# Shaping a minibinder against a bacterial acyl-CoA transferase

Target, a bacterial acyl-CoA transferase: MWLPIRKHPQPVVVARHSRFNQILLGILLSFSSWLWAETNPHHIALIYAHTPEELSRILDQAEAWADARQSYPEQAIALVLHGNEANAFVKHNYQMYRALVDKAAKLDAFNVVDIKICETWMGINRIRRDQLPAFVDTVPFGPAEEERLIESGYQQF

Starting binder, 64 residues: QLEEKKFKRRARRLLRRKGIDEEDIDILIKVIRYYMFQAGGRKPFKEIVKVVAKGFKKAKKAKQ

Predicted structure:
């Protein structure tokens, strides 16, 4: 039985040791700058049940997280709403969701959360932009925005 | 199971007609299923597919 190929073809890596060290130092300096820029990761809070109650719990957690810090975070926690939880921000429903909406407005004003509502959800529910508070943003398709943020390095909150 | 197979087949057909790539069809079916459930039968299936496909295409176009 022949040996696995992985052992045989490796001498080239060793032969470049001195040039590899010079390239490695240049790479390390570049990676140090890149890693330094990544010392403050972006966060995304994923919503699974898509209820106003789940959204309220996430906002409570974001508030507690911000309160435990010495300063407000440099980068807000992203929240992409593309289900029933988005109903909490429809202006007609404000009386029912007053506590949730007021907390979200406060957390947005202090850069703790960044709330994005799915335009597809709005279209399904016939919600116009003027029926939502000024402090929320909209995105064309919520699941795609979540994927985009995760692929760019956002970590689950 | 019969209704699930019919739902998927019909949704795939409509999504293909709207130019949705095969790799994206399965996630859009999940989104359509959710909005069908949320509507409780009060919104036409074809309207939900149309709105979901439009939103997805707009998002994909923005990615360039």
């Amino acid at each position: 039985m022949w040996l696995p190929i992985r052992k045989h073809p490796q001498p080239v890596v060793v032969a470049r040791h001195s040039r590899f060290n010079q390239i490695l130092l240049g790479i390390l300096l570049s990676f140090s700058s890149w890693l330094w820029a990544e010392t403050n990761p972006h966060h995304i809070a994923l919503i699974y049940a898509h209820t106003p109650e789940e959204l309220s719990r996430i906002l409570d957690q974001a508030e507690a997280w911000a309160d435990a810090r010495q300063s407000y975070p440099e980068q807000a926690i992203a929240l992409v709403l593309h289900g029933n939880e988005a109903n909490a921000f429809v202006k007609h429903n404000y009386q029912m969701y007053r506590a949730l909406v007021d907390k979200a407005a406060k957390l947005d004003a202090f850069n703790v959360v960044d709330i994005k509502i799915c335009e597809t959800w709005m279209g399904i529910n016939r919600i116009r932009r003027d029926q939502l508070p000024a402090f929320v943003d909209t995105v064309p398709f919520g699941p795609a925005e979540e994927e985009r943020l995760i692929e760019s390095g956002y970590q689950q909150f | 199971q019969l209704e699930e197979k019919k739902f998927k087949r019909r949704a795939r057909r409509l999504l293909r007609r709207k130019g949705i790539d095969e790799e994206d069809i399965d996630i859009l079916i999940k989104v359509i299923r959710y909005y069908m459930f949320q509507a409780g039968g009060r919104k036409p299936f074809k309207e939900i597919v149309k709105v979901v496909a439009k939103g997805f295409k707009k998002a994909k176009k923005a990615k360039q």

The binder's second and third helices face a target site that includes His82 to Asn84, the helix around Trp121 and Ile124, and a loop carrying Pro140 and Phe141. Structures and effects here all come from computer prediction, with no lab measurement. Each step is compared with the parent, the best design so far.

## Around target Phe141 and His82

The first step puts methionine in place of Ile27, which has no steady contact, and leucine in place of Val51, which touches target Gly123 and Ile124. The pair tightens the predicted hold and is kept. Met27 reaches target Phe141 and Leu51 rests on target Ile124. Added nonpolar packing may help, though neither substitution is tested alone.

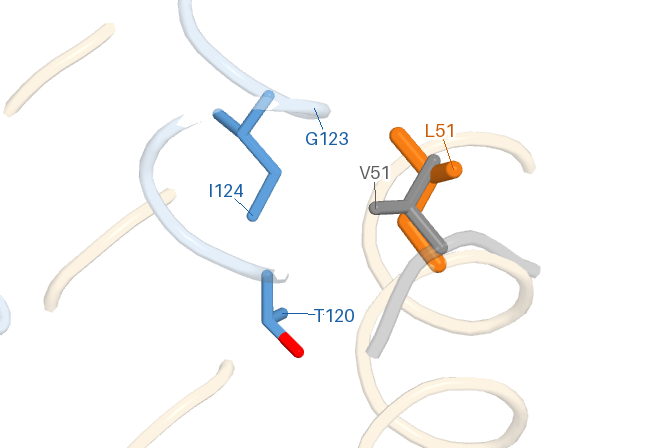
Leucine in place of Val51 near target Thr120, Gly123 and Ile124, with old side chains gray, new ones orange and target residues blue. These views use one predicted model apiece and draw its polar contacts as dashes; the discussion ignores those that don't recur across predictions.

Next comes glutamate in place of Val31, which lies against target Phe141. The modelled hold is tighter, and this becomes the parent. Glu31 hydrogen-bonds to target His82 and packs against that histidine, Phe141 and Pro143. Its carbon stem probably preserves the packing while its carboxylate finds a polar partner.

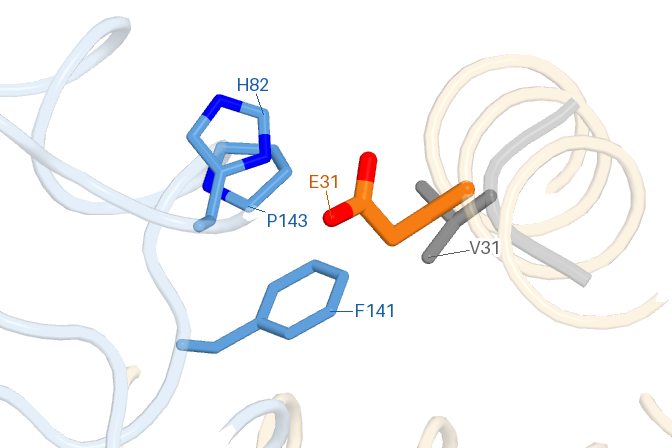
Glutamate in place of Val31, with target His82, Phe141 and Pro143.

Now take phenylalanine in place of Leu28, another contact for target Phe141, and asparagine in place of Glu31, the partner of target His82. Predicted affinity falls sharply, and no reliable bound arrangement emerges. The ring may crowd the site, or asparagine may be too short, but there are no contacts to check.

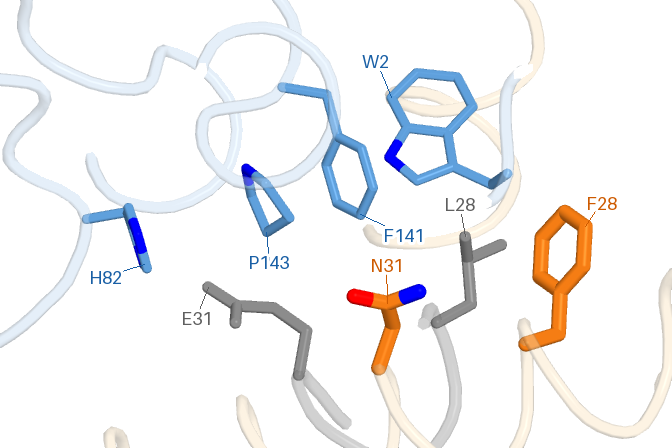
Phenylalanine in place of Leu28 and asparagine in place of Glu31, near target His82, Phe141 and Pro143.

## Target Asn84, Ile124 and their surroundings

This step has methionine in place of Tyr34 and glutamate in place of Gln38. The tyrosine touches target His50 and Gly83 and hydrogen-bonds to the Asn84 backbone, while the glutamine only grazes target Trp121 and Asn125. The variant is predicted to bind more strongly and is carried forward. Met34 retains the packing, Glu38 takes over the backbone bond, and binder Lys43 gains one to target Ile124. Dividing the tyrosine's job between two residues may give a better fit.

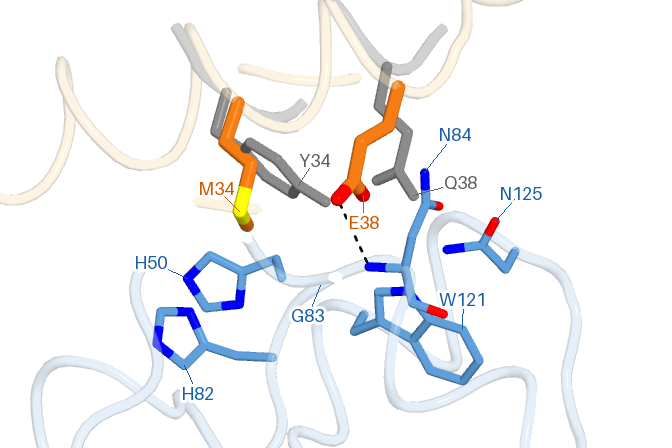
Methionine in place of Tyr34 and glutamate in place of Gln38, near target His50, Gly83 and Asn84.

Lys43 both packs against target Ile124 and bonds to its backbone. With valine in place of Lys43, computed binding holds steady, so the parent stays. Valine only brushes that residue, but binder Arg42 picks up a hydrogen bond to target Asn125, perhaps compensating.

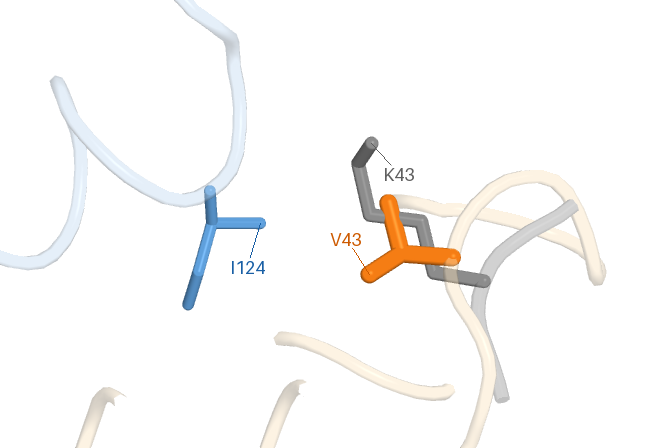
Valine in place of Lys43, beside target Ile124.

Alanine in place of Met27, now resting on target Pro143, comes with tyrosine in place of Glu38, which touches target Gly83 and Asn84. This loosens the predicted hold. Tyr38 bonds instead to the backbone of target Ala49 and His50, Ala27 loses contact, and binder Lys43 loses its bond. Either substitution could be responsible.

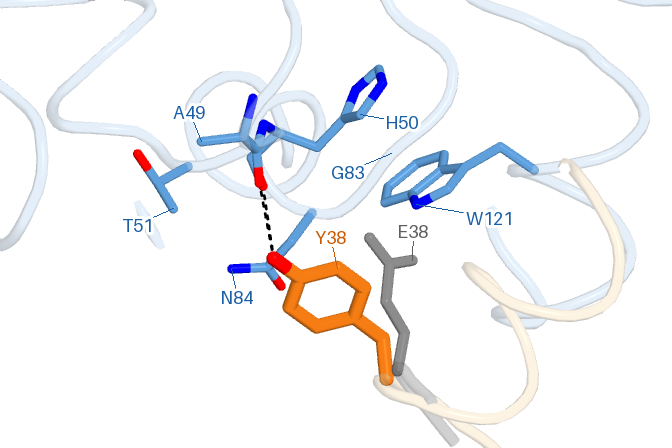
Tyrosine in place of Glu38, near target Ala49, His50 and Asn84.

Next are leucine in place of Phe7, which has no steady contact, and serine in place of Ala59, which skims target Pro140, Phe141 and Ala144. The modelled hold is neither tighter nor looser. Both positions remain marginal, and losing the salt bridge from binder Lys63 to target Glu151 has no evident cost.

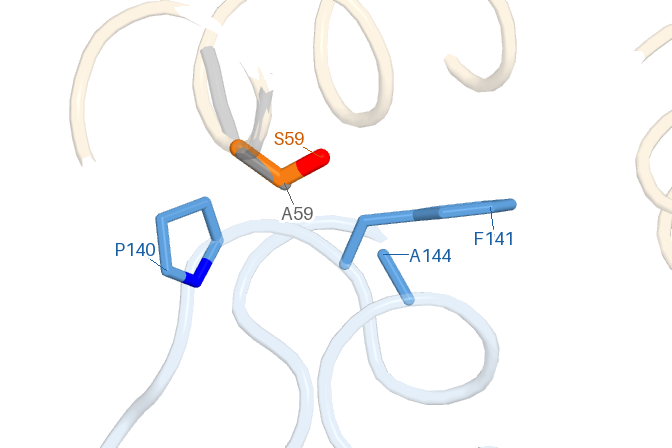
Serine in place of Ala59, near target Pro140, Phe141 and Ala144.

With threonine in place of Ala39, which makes no lasting contact, predicted affinity holds steady. Thr39 just reaches target Ile124, probably too lightly to matter.

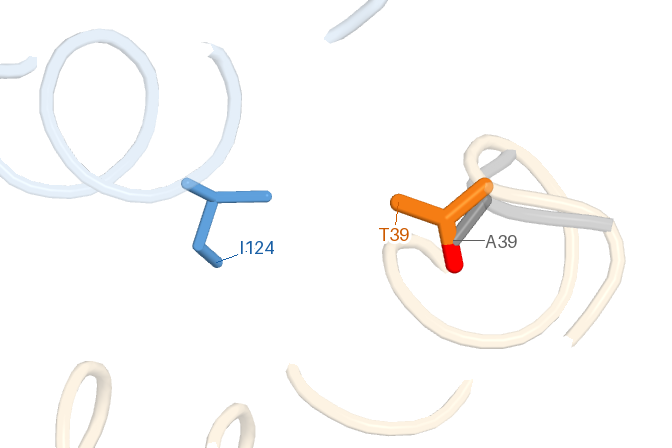
Threonine in place of Ala39, beside target Ile124.

Tyr35 bonds to the backbone of target His82 and packs against target Trp121 and Ile124, while Val52 touches target Phe141. The variant with asparagine in place of Tyr35 and tryptophan in place of Val52 is predicted to bind far more weakly. No dependable model of the complex results. Asparagine may fall short of the backbone, or tryptophan may not fit.

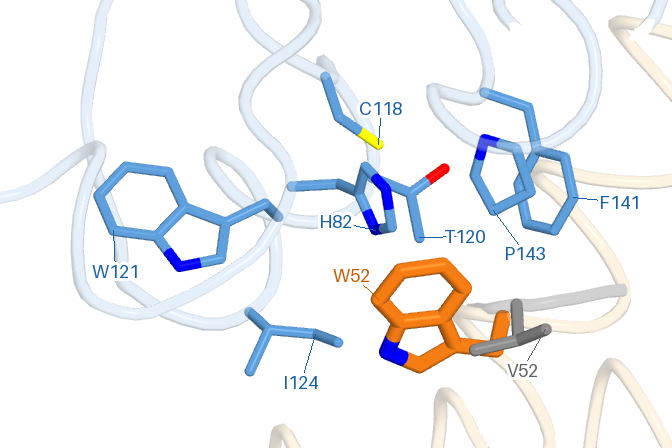
Tryptophan in place of Val52, near target Thr120, Trp121 and Phe141.

## The target Pro140 edge and other flanking contacts

Lys58 touches target Pro140 and forms a salt bridge with target Glu119, as Lys63 does with target Glu151. Given glutamate in place of Lys58 and alanine in place of Lys63, computed binding is about the same. Both bridges disappear, suggesting they contribute little, as is common for ion pairs exposed to water.

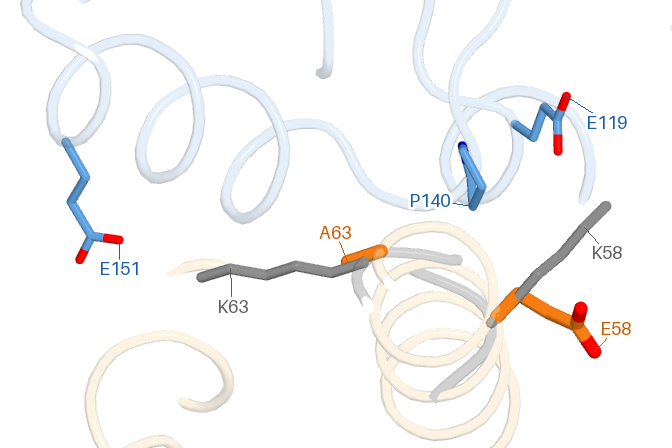
Glutamate in place of Lys58 and alanine in place of Lys63, with target Glu119, Pro140 and Glu151.

Phenylalanine in place of Glu38, the partner of target Asn84, is paired with leucine in place of Ala59, a glancing contact near target Pro140. The predicted hold becomes much looser. Phe38 packs on target His50 and Asn84 but cannot make the backbone bond. Leu59 presses on target Pro140, Phe141 and Ala144, while binder Lys43, Lys58 and Lys63 each lose an interaction. The added bulk may shift the binder.

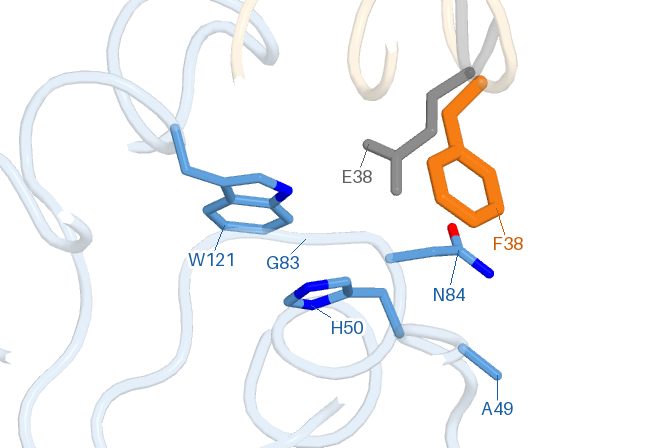
Phenylalanine in place of Glu38, near target His50, Gly83 and Asn84.

Then come glutamate in place of Arg10 and arginine in place of Ala62, neither of which steadily touches the target. The modelled hold is unchanged. Glu10 stays clear, and Arg62 reaches target Pro140 without apparent benefit.

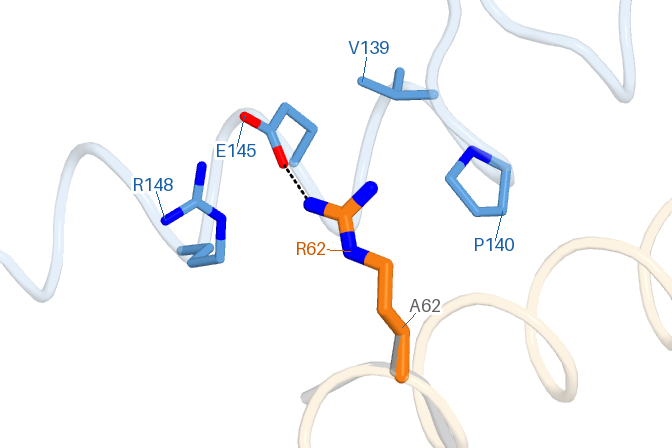
Arginine in place of Ala62, near target Pro140, Glu145 and Arg148.

Arginine in place of Ala62 returns, now with isoleucine in place of Phe37, also out of contact. Predicted affinity again stays level. Ile37 remains uninvolved and Arg62 again meets target Pro140, so this rim contact seems to add little.

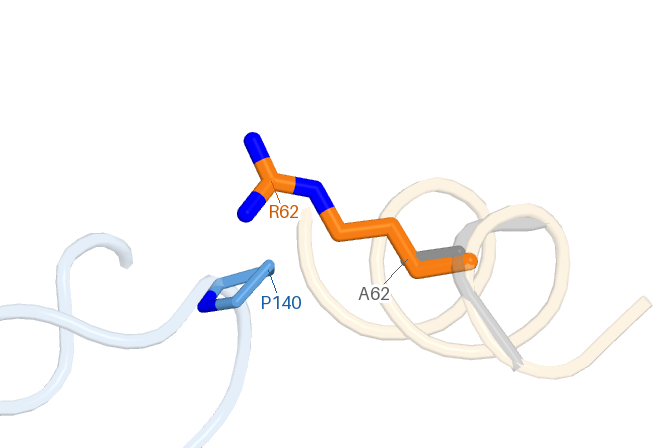
Arginine in place of Ala62, beside target Pro140.

## Across the site, from target His82 to Glu119 and Ile124

Valine in place of Glu31, the partner of target His82, accompanies glutamate in place of Leu51, which rests on target Ile124. This variant is predicted to bind more weakly. Val31 keeps only target Phe141, and Glu51 brings a charge against target Gly123 and Ile124. Undoing the earlier gain at 31 could be explanation enough, leaving the effect of Glu51 uncertain.

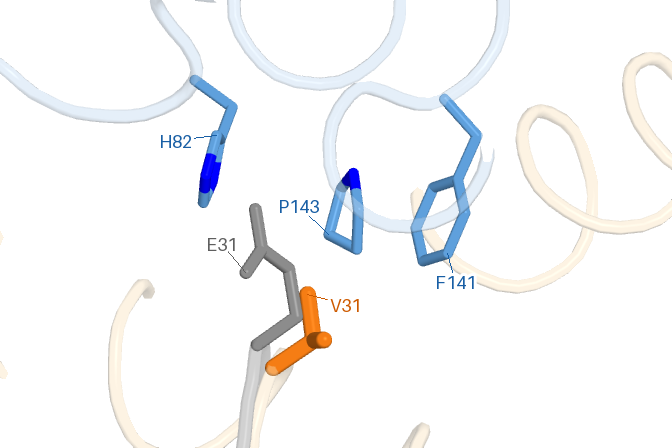
Valine in place of Glu31, with target His82, Phe141 and Pro143.

When glutamate in place of Lys58 is introduced alone, replacing the partner of target Glu119 and Pro140, computed binding holds steady. Glu58 now sits near the like charge of target Glu119, so charge here appears unimportant.

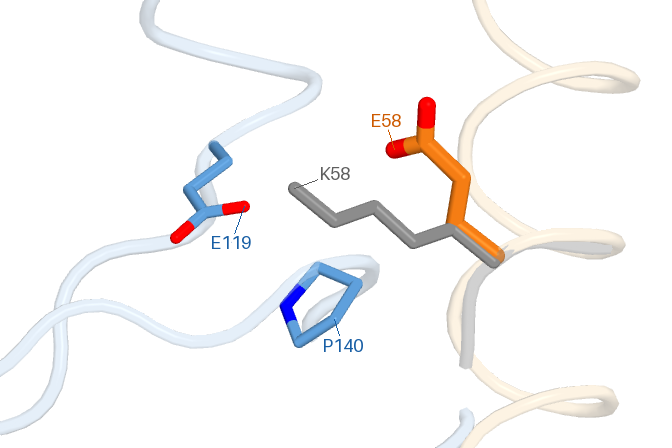
Glutamate in place of Lys58, with target Glu119 and Pro140.

Leucine in place of Phe45, a residue without steady target contact, leaves the predicted hold as it was. The leucine makes none either, which probably explains the result.

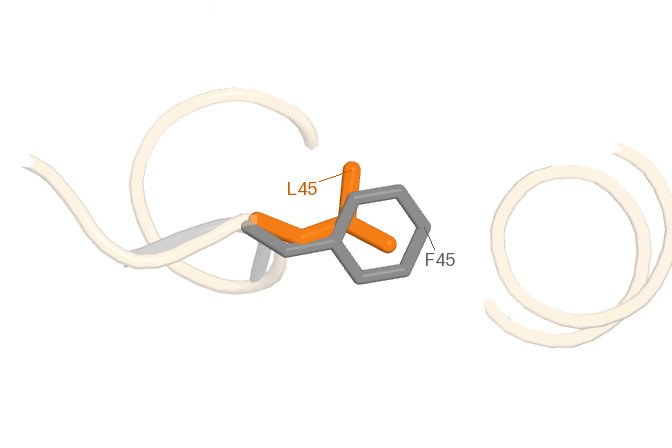
Leucine in place of Phe45, with no target residue close enough to draw.

Now try glutamine in place of Tyr35, which touches target His82, Trp121 and Ile124, and alanine in place of Val52, which touches target Phe141. The modelled hold is about the same. Gln35 preserves the target His82 backbone bond and Ile124 packing, while Ala52 makes only faint contact. Reaching that backbone may matter more than having a ring.

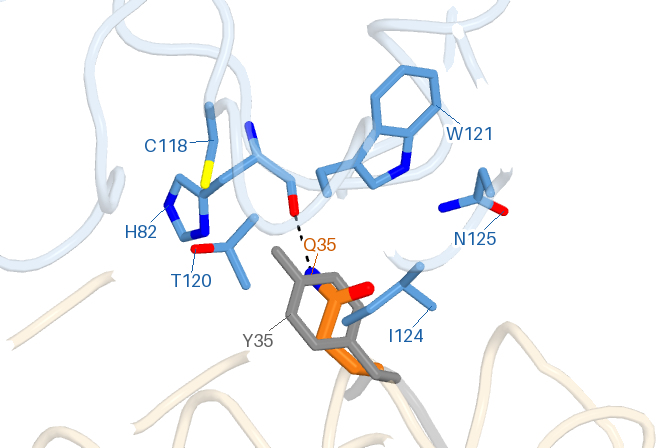
Glutamine in place of Tyr35, near target His82, Trp121 and Ile124.

Tryptophan in place of Lys43, the partner of target Ile124, comes with tryptophan in place of Lys58, which touches target Glu119 and Pro140. Predicted affinity falls. Trp43 keeps the backbone bond but loses the packing, Trp58 keeps target Pro140, and both salt bridges go. Similar losses were tolerated earlier, so the contacts do not clearly explain the drop.

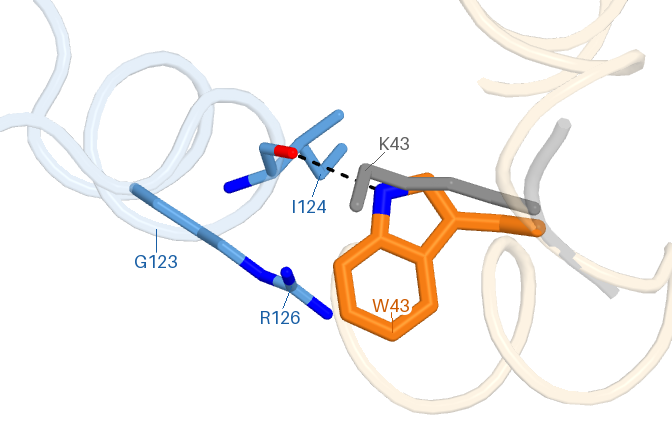
Tryptophan in place of Lys43, near target Gly123, Ile124 and Arg126.

## What this target wants

The best design, from the fourth step, carries Met27, Glu31, Met34, Glu38 and Leu51. It is predicted to bind far better than the start, with a confidently modelled interface.

Final binder: QLEEKKFKRRARRLLRRKGIDEEDIDMLIKEIRMYMFEAGGRKPFKEIVKLVAKGFKKAKKAKQ

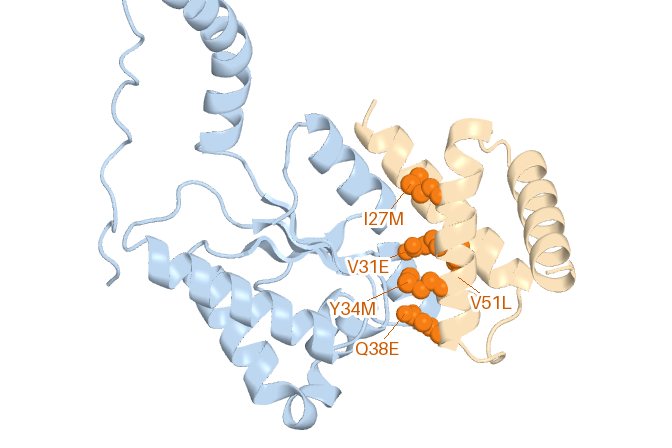
The final complex, with the target pale blue, the binder pale orange and substituted side chains as orange spheres.

The predictions favor a second helix that combines packing with polar contacts to target His82 and Asn84. Glutamate at binder position 31 has the clearest support, since it helps on its own. Glutamate at 38 alongside methionine at 34 suits target His50, Gly83 and Asn84. Position 35 appears to need enough length to bond to the target His82 backbone, which tyrosine and glutamine both have.

Around these, the favored design sets binder Leu28, Val52 and Phe56 against target Phe141, Met27 against target Pro143, and Leu51 against target Ile124. The salt bridges from binder Lys58 and Lys63 look optional.

Be wary of large rings at binder positions 28, 38, 43, 52 and 58, and of asparagine at 31 or 35. Each appears only in a double substitution predicted to weaken binding, so individual blame remains uncertain.